# Minibinder design against 2-C-methyl-D-erythritol 2,4-cyclodiphosphate synthase

The target was 2-C-methyl-D-erythritol 2,4-cyclodiphosphate synthase from Thermodesulfobacteriota.

Target sequence: MNFKVSIGFDLHKLVPGRKLKLCGIEIPFEKGLLGHSDGDVGLHALIDAMLSASGLPDIGTIFSDKDPQYKDIDSIKLLEKTLELVEKKGFKISQIDLTFICDKPKLSPFYEKMKNLLSEKLKIDPSNIGIKAKTTEGLMESLQIEAIACFCLVVLTK

Starting binder: MKYEIRAKNLEELARKMRDFLEELMKLKDKEDFLEFLRKMKNADVNAYADKDGSELIVEIELPD

Folding the sequences together gives this model.
């Protein structure tokens, strides 16, 4: 059996005046994530894990901030491009697990929508998609940090 | 620090990987949180089957 495992990670600051998008789903909240694209930290962690497990360059190299075609792009389009590259390498996705580090807002009401969208885009059964969130129980507040992070476990098979 | 996870199939491998990550997320204070962020940002993961294909092996290196 030929398989690859990777962990992807991303972190973005919460700022006023931006919409909050996570795994392609808009989340009602007073702040959103700062980034070159739409700041979708969940999709970025997932993309990073998929690229790494496939032996491809990291997200910042493939989707350079200096390339005008990627400026303001919807991260869902980056995910679709990434899947194309992964499949071209002959890999299939066996499992993905996303863990958000997010004190606010609560994400659990949106897990089903996130899983359904990822299942559609990646063409995998929702039972192979894990999504959960953890809080820092006040640690980010004590460090004066307003951010959301995500790490993603990806298992690919060939 | 190097860690090794062995499993007989992909389902068991994914479960053991989830358990490993859950253990890392047991944060007690600010230093643990900052250390967790540093470890996750710099994790190195290598995966392979052993020579006779009986086990799937994941090696994880986290910064000290």
């Amino acid at each position: 059996m030929n398989f690859k495992v990777s962990i992807g990670f991303d972190l973005h600051k919460l700022v006023p005046g931006r919409k909050l998008k996570l795994c392609g789903i808009e989340i009602p909240f007073e702040k959103g994530l700062l980034g070159h694209s739409d700041g979708d930290v969940g999709l970025h962690a997932l993309i990073d894990a998929m690229l790494s497990a496939s032996g491809l360059p990291d997200i910042g190299t493939i989707f350079s901030d200096k390339d005008p075609q990627y400026k303001d792009i919807d991260s869902i389009k980056l995910l679709e491009k990434t899947l194309e590259l992964v499949e071209k390498k002959g890999f299939k996705i066996s499992q993905i697990d996303l863990t958000f580090i997010c004190d606010k807002p609560k994400l659990s009401p949106f897990y089903e929508k996130m899983k359904n969208l990822l299942s559609e885009k990646l063409k995998i059964d929702p039972s192979n998609i894990g999504i959960k969130a953890k809080t820092t129980e006040g640690l980010m507040e004590s460090l004066q940090i307003e951010a959301i992070a995500c790490f993603c476990l990806v298992v690919l098979t060939k | 620090m190097k860690y090794e996870i062995r499993a007989k199939n992909l389902e068991e491998l994914a479960r053991k990987m989830r358990d490993f990550l859950e253990e890392l997320m047991k944060l007690k204070d600010k230093e643990d949180f900052l250390e967790f962020l540093r470890k996750m940002k710099n994790a190195d993961v290598n995966a392979y089957a052993d020579k006779d294909g009986s086990e799937l092996i994941v090696e994880i290196e986290l910064p000290d």

All structures were computed, and every outcome came from comparing predicted interfaces rather than from measurement.

## 1. Lysine 2 to arginine

Swapping binder lysine 2 to arginine left the prediction essentially unchanged, so the starting design stayed. Neither side chain at this first-strand position made steady contact with the target.

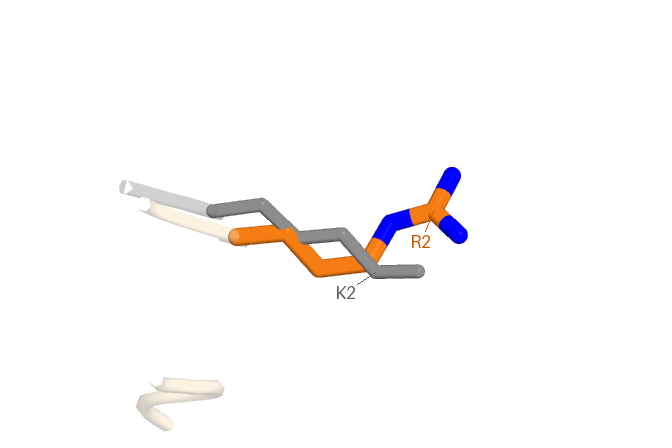
Lysine 2 (gray) to arginine (orange), with no target residue near enough to appear in blue. Only one of the repeated predictions is pictured each time, with dashes for its possible hydrogen bonds; the discussion ignores those that don't recur across predictions.

## 2. Leucine 37 to phenylalanine, alanine 47 to glycine

The mutant combining leucine 37 to phenylalanine with alanine 47 to glycine came out level in silico and was dropped. On the second helix, Phe37 kept target Phe9 and added Ile101 and Ala149. On the second strand, Gly47 lost target Lys4 and only grazed Phe3 and Val5. A gain and a loss may have cancelled.

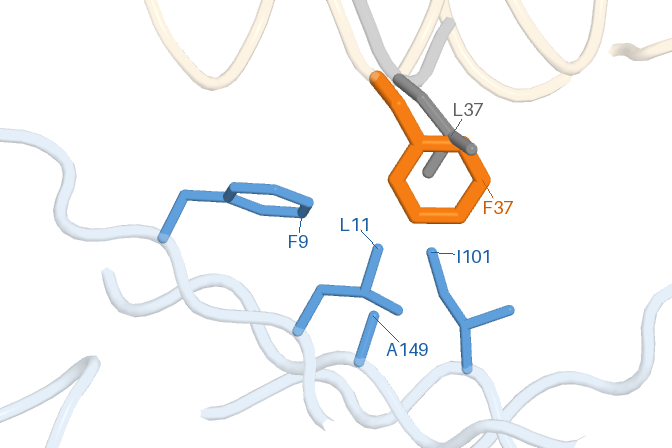
Leucine 37 to phenylalanine, with target Phe9, Leu11, Ile101 and Ala149.

## 3. Leucine 10 to proline

Leucine 10 to proline made no real difference in the prediction and was not kept. The binder shifted, and this first-helix position traded target Met1 and Phe3 for Val155. Nearby binder residues also found new partners, perhaps compensating.

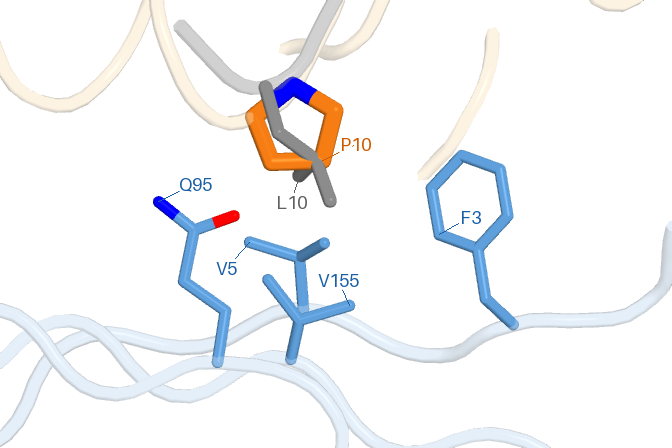
Leucine 10 to proline, with the old binder overlaid on the new pose, beside target Phe3, Val5, Gln95 and Val155.

## 4. Tyrosine 48 to histidine

Tyrosine 48 to histidine roughly matched the starting design in silico and was set aside. Either ring on the second strand merely brushed target Phe3.

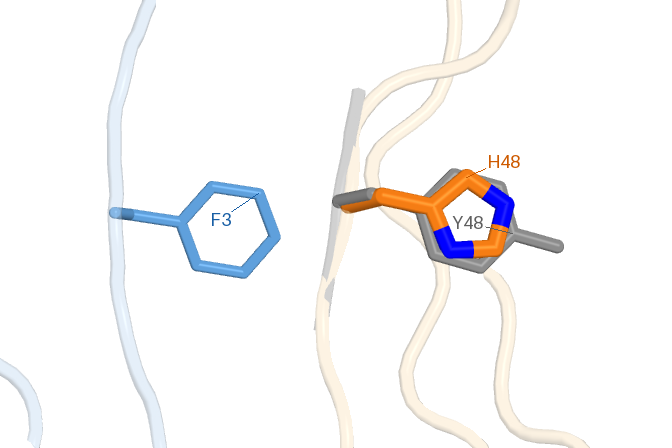
Tyrosine 48 to histidine, with target Phe3.

## 5. Glutamate 22 to aspartate

With glutamate 22 to aspartate, predicted binding was about the same, and the starting design remained. From the first helix, Glu22 had formed salt bridges with target Lys132 and Lys134. The shorter aspartate reached only Lys132, which apparently sufficed.

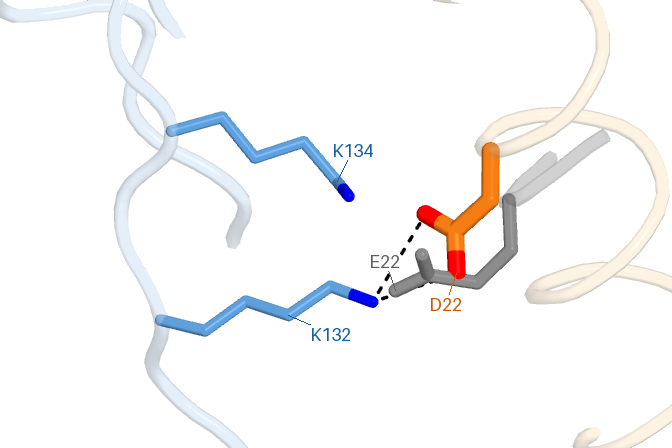
Glutamate 22 to aspartate, with target Lys132 and Lys134.

## 6. Leucine 21 to phenylalanine

The leucine 21 to phenylalanine mutant was predicted to bind far more tightly and became the best design so far. Leu21, on the first helix, had rested against target Phe151, whereas Phe21 spanned both Phe151 and Ile7. The larger ring probably filled space over these hydrophobic strand residues. Contacts elsewhere adjusted too, with binder Met17 reaching target Val5 and binder Phe36 leaving target Phe151.

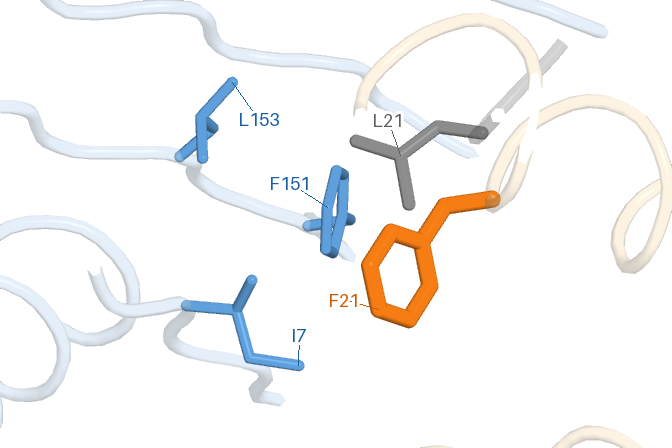
Leucine 21 to phenylalanine, with target Ile7, Phe151 and Leu153.

## 7. Leucine 10 to phenylalanine

Leucine 10 to phenylalanine came out far behind in the prediction and was discarded. Phe10 retained target Met1, Phe3 and Val155 and added the polar Ser94 and Thr157. Farther along the helix, however, binder Met25 lost target Thr99, Lys134 and Phe151. Bulk at one end may have unsettled packing at the other.

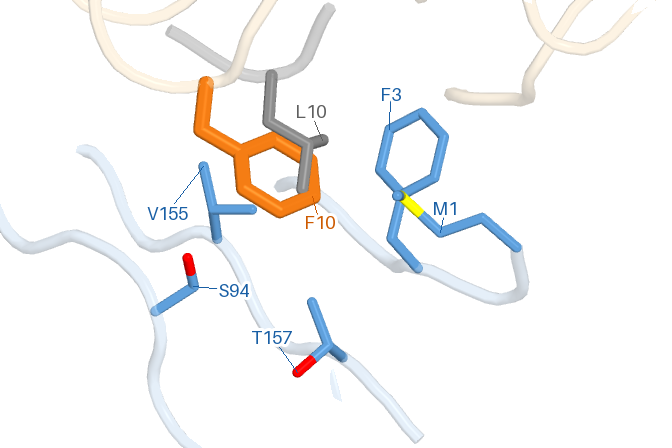
Leucine 10 to phenylalanine, with target Met1, Phe3, Ser94, Val155 and Thr157.

## 8. Arginine 18 to leucine

Arginine 18 to leucine outperformed the best design so far in silico and was carried forward. This first-helix position gave up its salt bridge to target Asp97, but leucine still lay against that residue and also reached Leu153. Binder Met25 gained target Ile101. Nonpolar packing seemed to be worth more here than the charge pair.

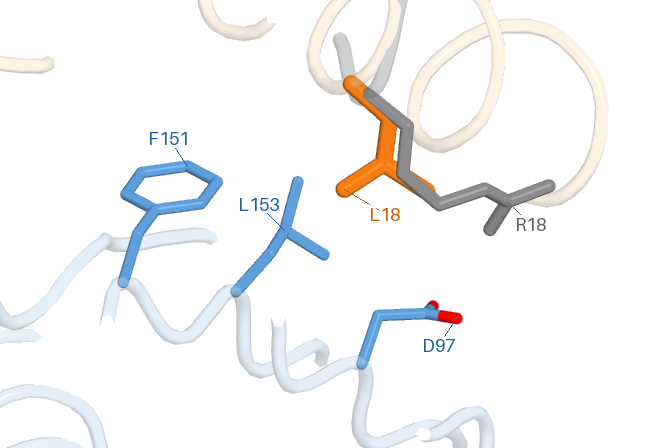
Arginine 18 to leucine, with target Asp97, Phe151 and Leu153.

## 9. Alanine 47 to leucine

The alanine 47 to leucine mutant was predicted to bind far more weakly and was dropped. Ala47 had sat against target Phe3 and Val5, while leucine met Met1, Phe3 and Lys4 and lost Val5. The binder's second strand probably lay too close to the target to accommodate a larger side chain.

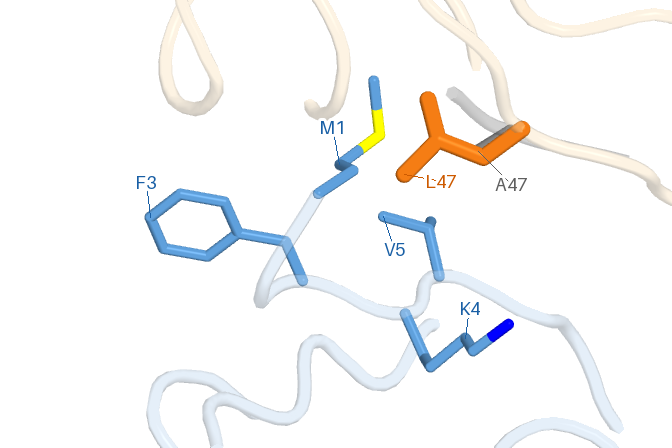
Alanine 47 to leucine, with target Met1, Phe3, Lys4 and Val5.

## 10. Alanine 14 to valine, lysine 41 to phenylalanine

Together, alanine 14 to valine and lysine 41 to phenylalanine came out ahead in the prediction, and both were kept. On the first helix, Ala14 had only skimmed target Gln95, Leu153 and Val155, whereas valine settled against Leu153. On the second, Lys41 had grazed target Phe9, whereas phenylalanine lay against Phe9 and Asp10. Both swaps firmed up marginal contacts with nonpolar bulk, but neither was tested alone.

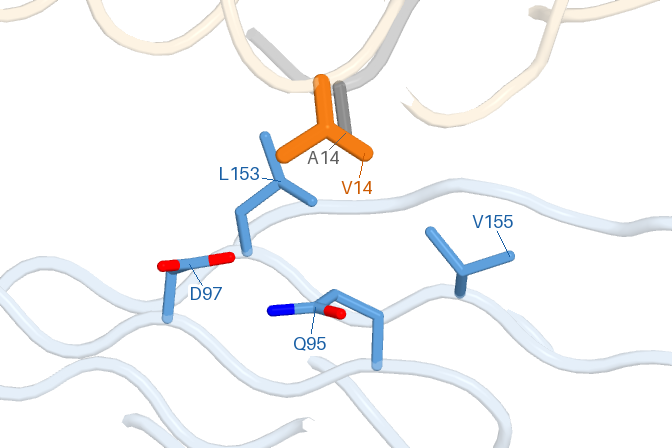
Alanine 14 to valine, with target Gln95, Asp97, Leu153 and Val155.

## 11. Glutamate 22 to isoleucine, leucine 34 to phenylalanine

The mutant pairing glutamate 22 to isoleucine with leucine 34 to phenylalanine underperformed in silico and was not kept. Ile22 touched target Lys132 but could not form the salt bridges to Lys132 and Lys134. Position 34 on the second helix, which had no steady partner, gained target Ile145, while binder Met25 lost target Phe151. Losing the charge was a plausible cause, though the swaps were not separated.

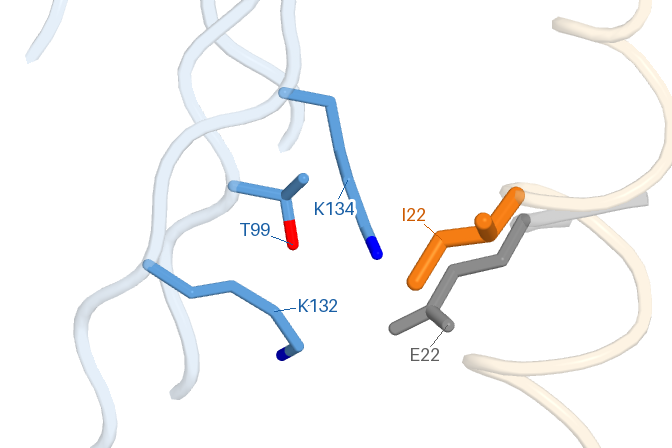
Glutamate 22 to isoleucine, with target Thr99, Lys132 and Lys134.

## 12. Leucine 18 to arginine

Returning leucine 18 to arginine weakened predicted binding, so leucine stayed. The salt bridge to target Asp97 came back, but the contact with Leu153 vanished, and binder Met25 lost target Ile101. This mirrored mutant 8 and again suggested a preference for nonpolar packing.

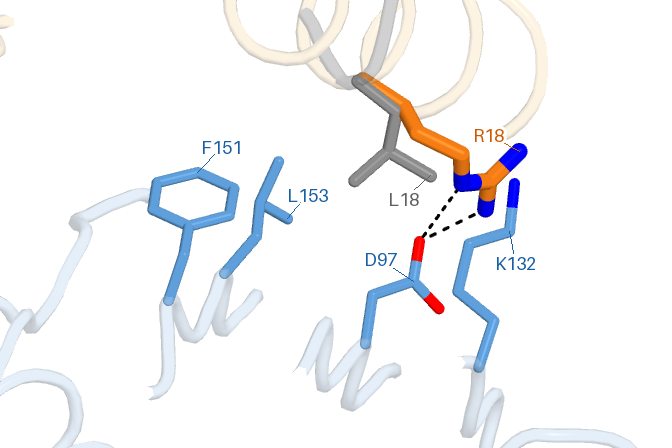
Leucine 18 to arginine, with target Asp97, Lys132, Phe151 and Leu153.

## 13. Leucine 10 to tyrosine, leucine 56 to tyrosine

Leucine 10 to tyrosine plus leucine 56 to tyrosine came out behind in the prediction, and neither was retained. Tyr10 held target Val155 but lost Met1 and Phe3, while position 56 on the third strand still met target Phe3. Mutant 7 made the ring at position 10 the likelier cause, without clearing Tyr56.

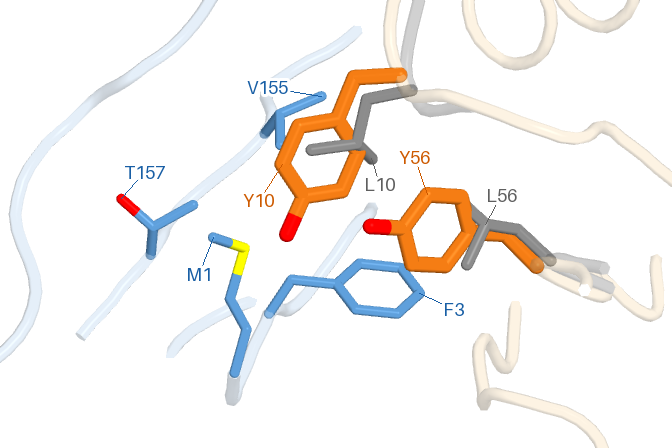
Leucines 10 and 56 to tyrosine, with target Met1, Phe3, Val155 and Thr157.

## 14. Methionine 40 to tryptophan

Methionine 40 to tryptophan underperformed by a wide margin in silico and was discarded. This second-helix position kept target Phe151 but exchanged Phe9 for Ile7, while binder Phe21 lost its own contact with target Ile7. The rigid indole probably crowded a cluster that flexible methionine had fitted.

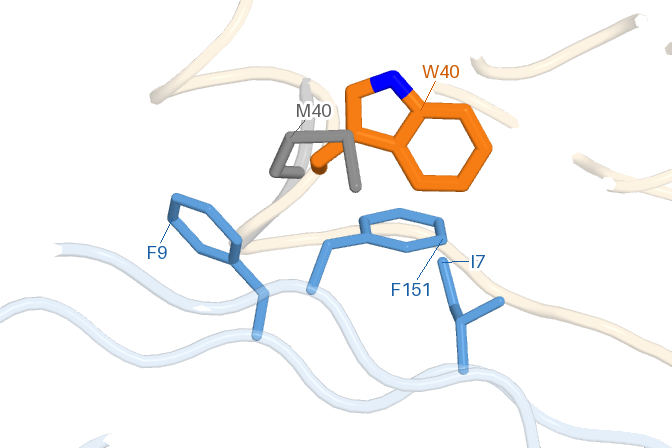
Methionine 40 to tryptophan, with target Ile7, Phe9 and Phe151.

## 15. Lysine 28 to tyrosine

The lysine 28 to tyrosine mutant was predicted to bind much more weakly and was dropped. Either side chain in this binder loop only brushed target Leu139, so local contacts did not explain the result. The effect may have been indirect, since binder Met25 lost target Thr99 and Phe151, and binder Phe33 traded target Ile145 for Thr136.

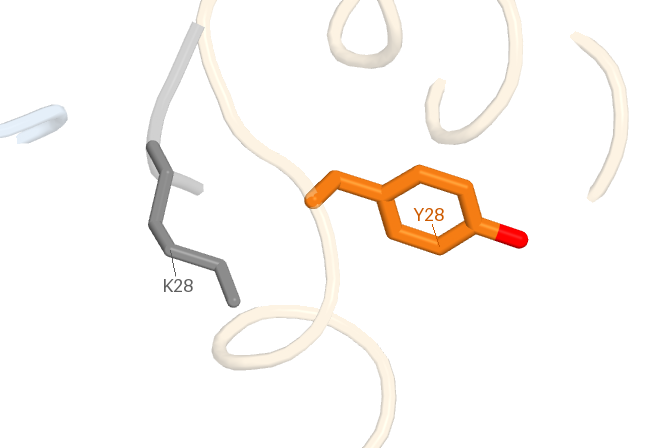
Lysine 28 to tyrosine, with the old binder overlaid on the new pose and no target residue near enough to draw.

## 16. Leucine 18 to glycine, phenylalanine 36 to methionine

Combined, leucine 18 to glycine and phenylalanine 36 to methionine fell behind in the prediction and were not kept. Gly18 lost target Asp97 and scarcely reached Leu153, whereas Met36 on the second helix preserved contact with target Phe9 and Ile101. Glycine, which removes packing and tends to destabilize helices, was the likelier cause but was not tested alone.

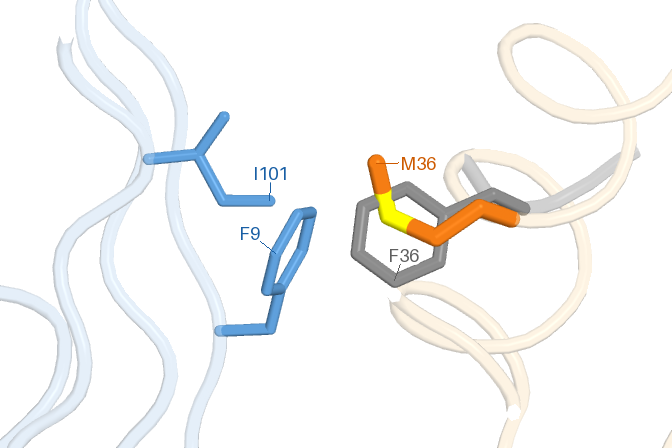
Phenylalanine 36 to methionine, with target Phe9 and Ile101.

## 17. Tyrosine 48 to histidine

Tyrosine 48 to histidine, now made on the best design so far, again came out level in silico and was left out. As before, both side chains made only glancing contact with target Phe3.

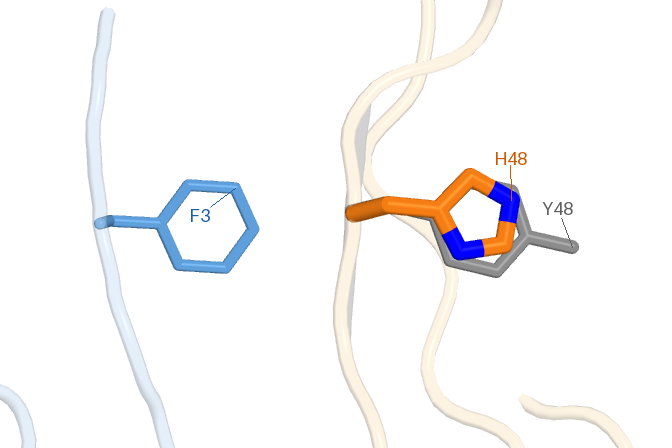
Tyrosine 48 to histidine, beside target Phe3.

## Final design and what the predictions favored

The overall best design carried alanine 14 to valine, arginine 18 to leucine, leucine 21 to phenylalanine and lysine 41 to phenylalanine. It came out far ahead of the start in the prediction, with a confidently modelled interface.

Final binder: MKYEIRAKNLEELVRKMLDFFEELMKLKDKEDFLEFLRKMFNADVNAYADKDGSELIVEIELPD

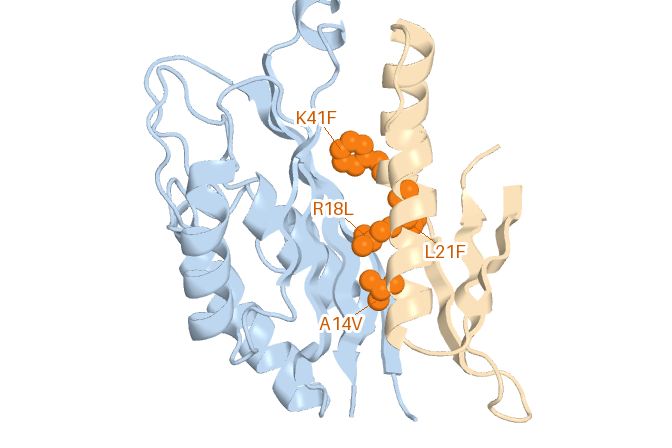
The final complex, with the target pale blue, the binder pale orange and the side chains changed from the start as orange spheres.

The predictions favored a closely fitted hydrophobic face laid across the target's strands. On the binder's first helix, that meant an aromatic ring at 21 over target Ile7 and Phe151, and leucine rather than arginine at 18 beside target Leu153. Binder Val14 and Phe41, against target Leu153 and Phe9 respectively, helped as a pair. Binder Phe36, Leu37 and Met40 also surrounded target Phe9, and binder Phe33 met target Met140 and Ile145. Binder Met25 lost target Phe151 in several weaker-ranked mutants, so that contact seemed worth protecting. An acidic side chain appeared to suit binder position 22, facing target Lys132 and Lys134.

The predictions disfavored aromatic rings at binder position 10, tyrosine at 28, tryptophan at 40 and leucine in place of the small Ala47. Added bulk seemed to pay where it filled a gap and left the central packing largely intact.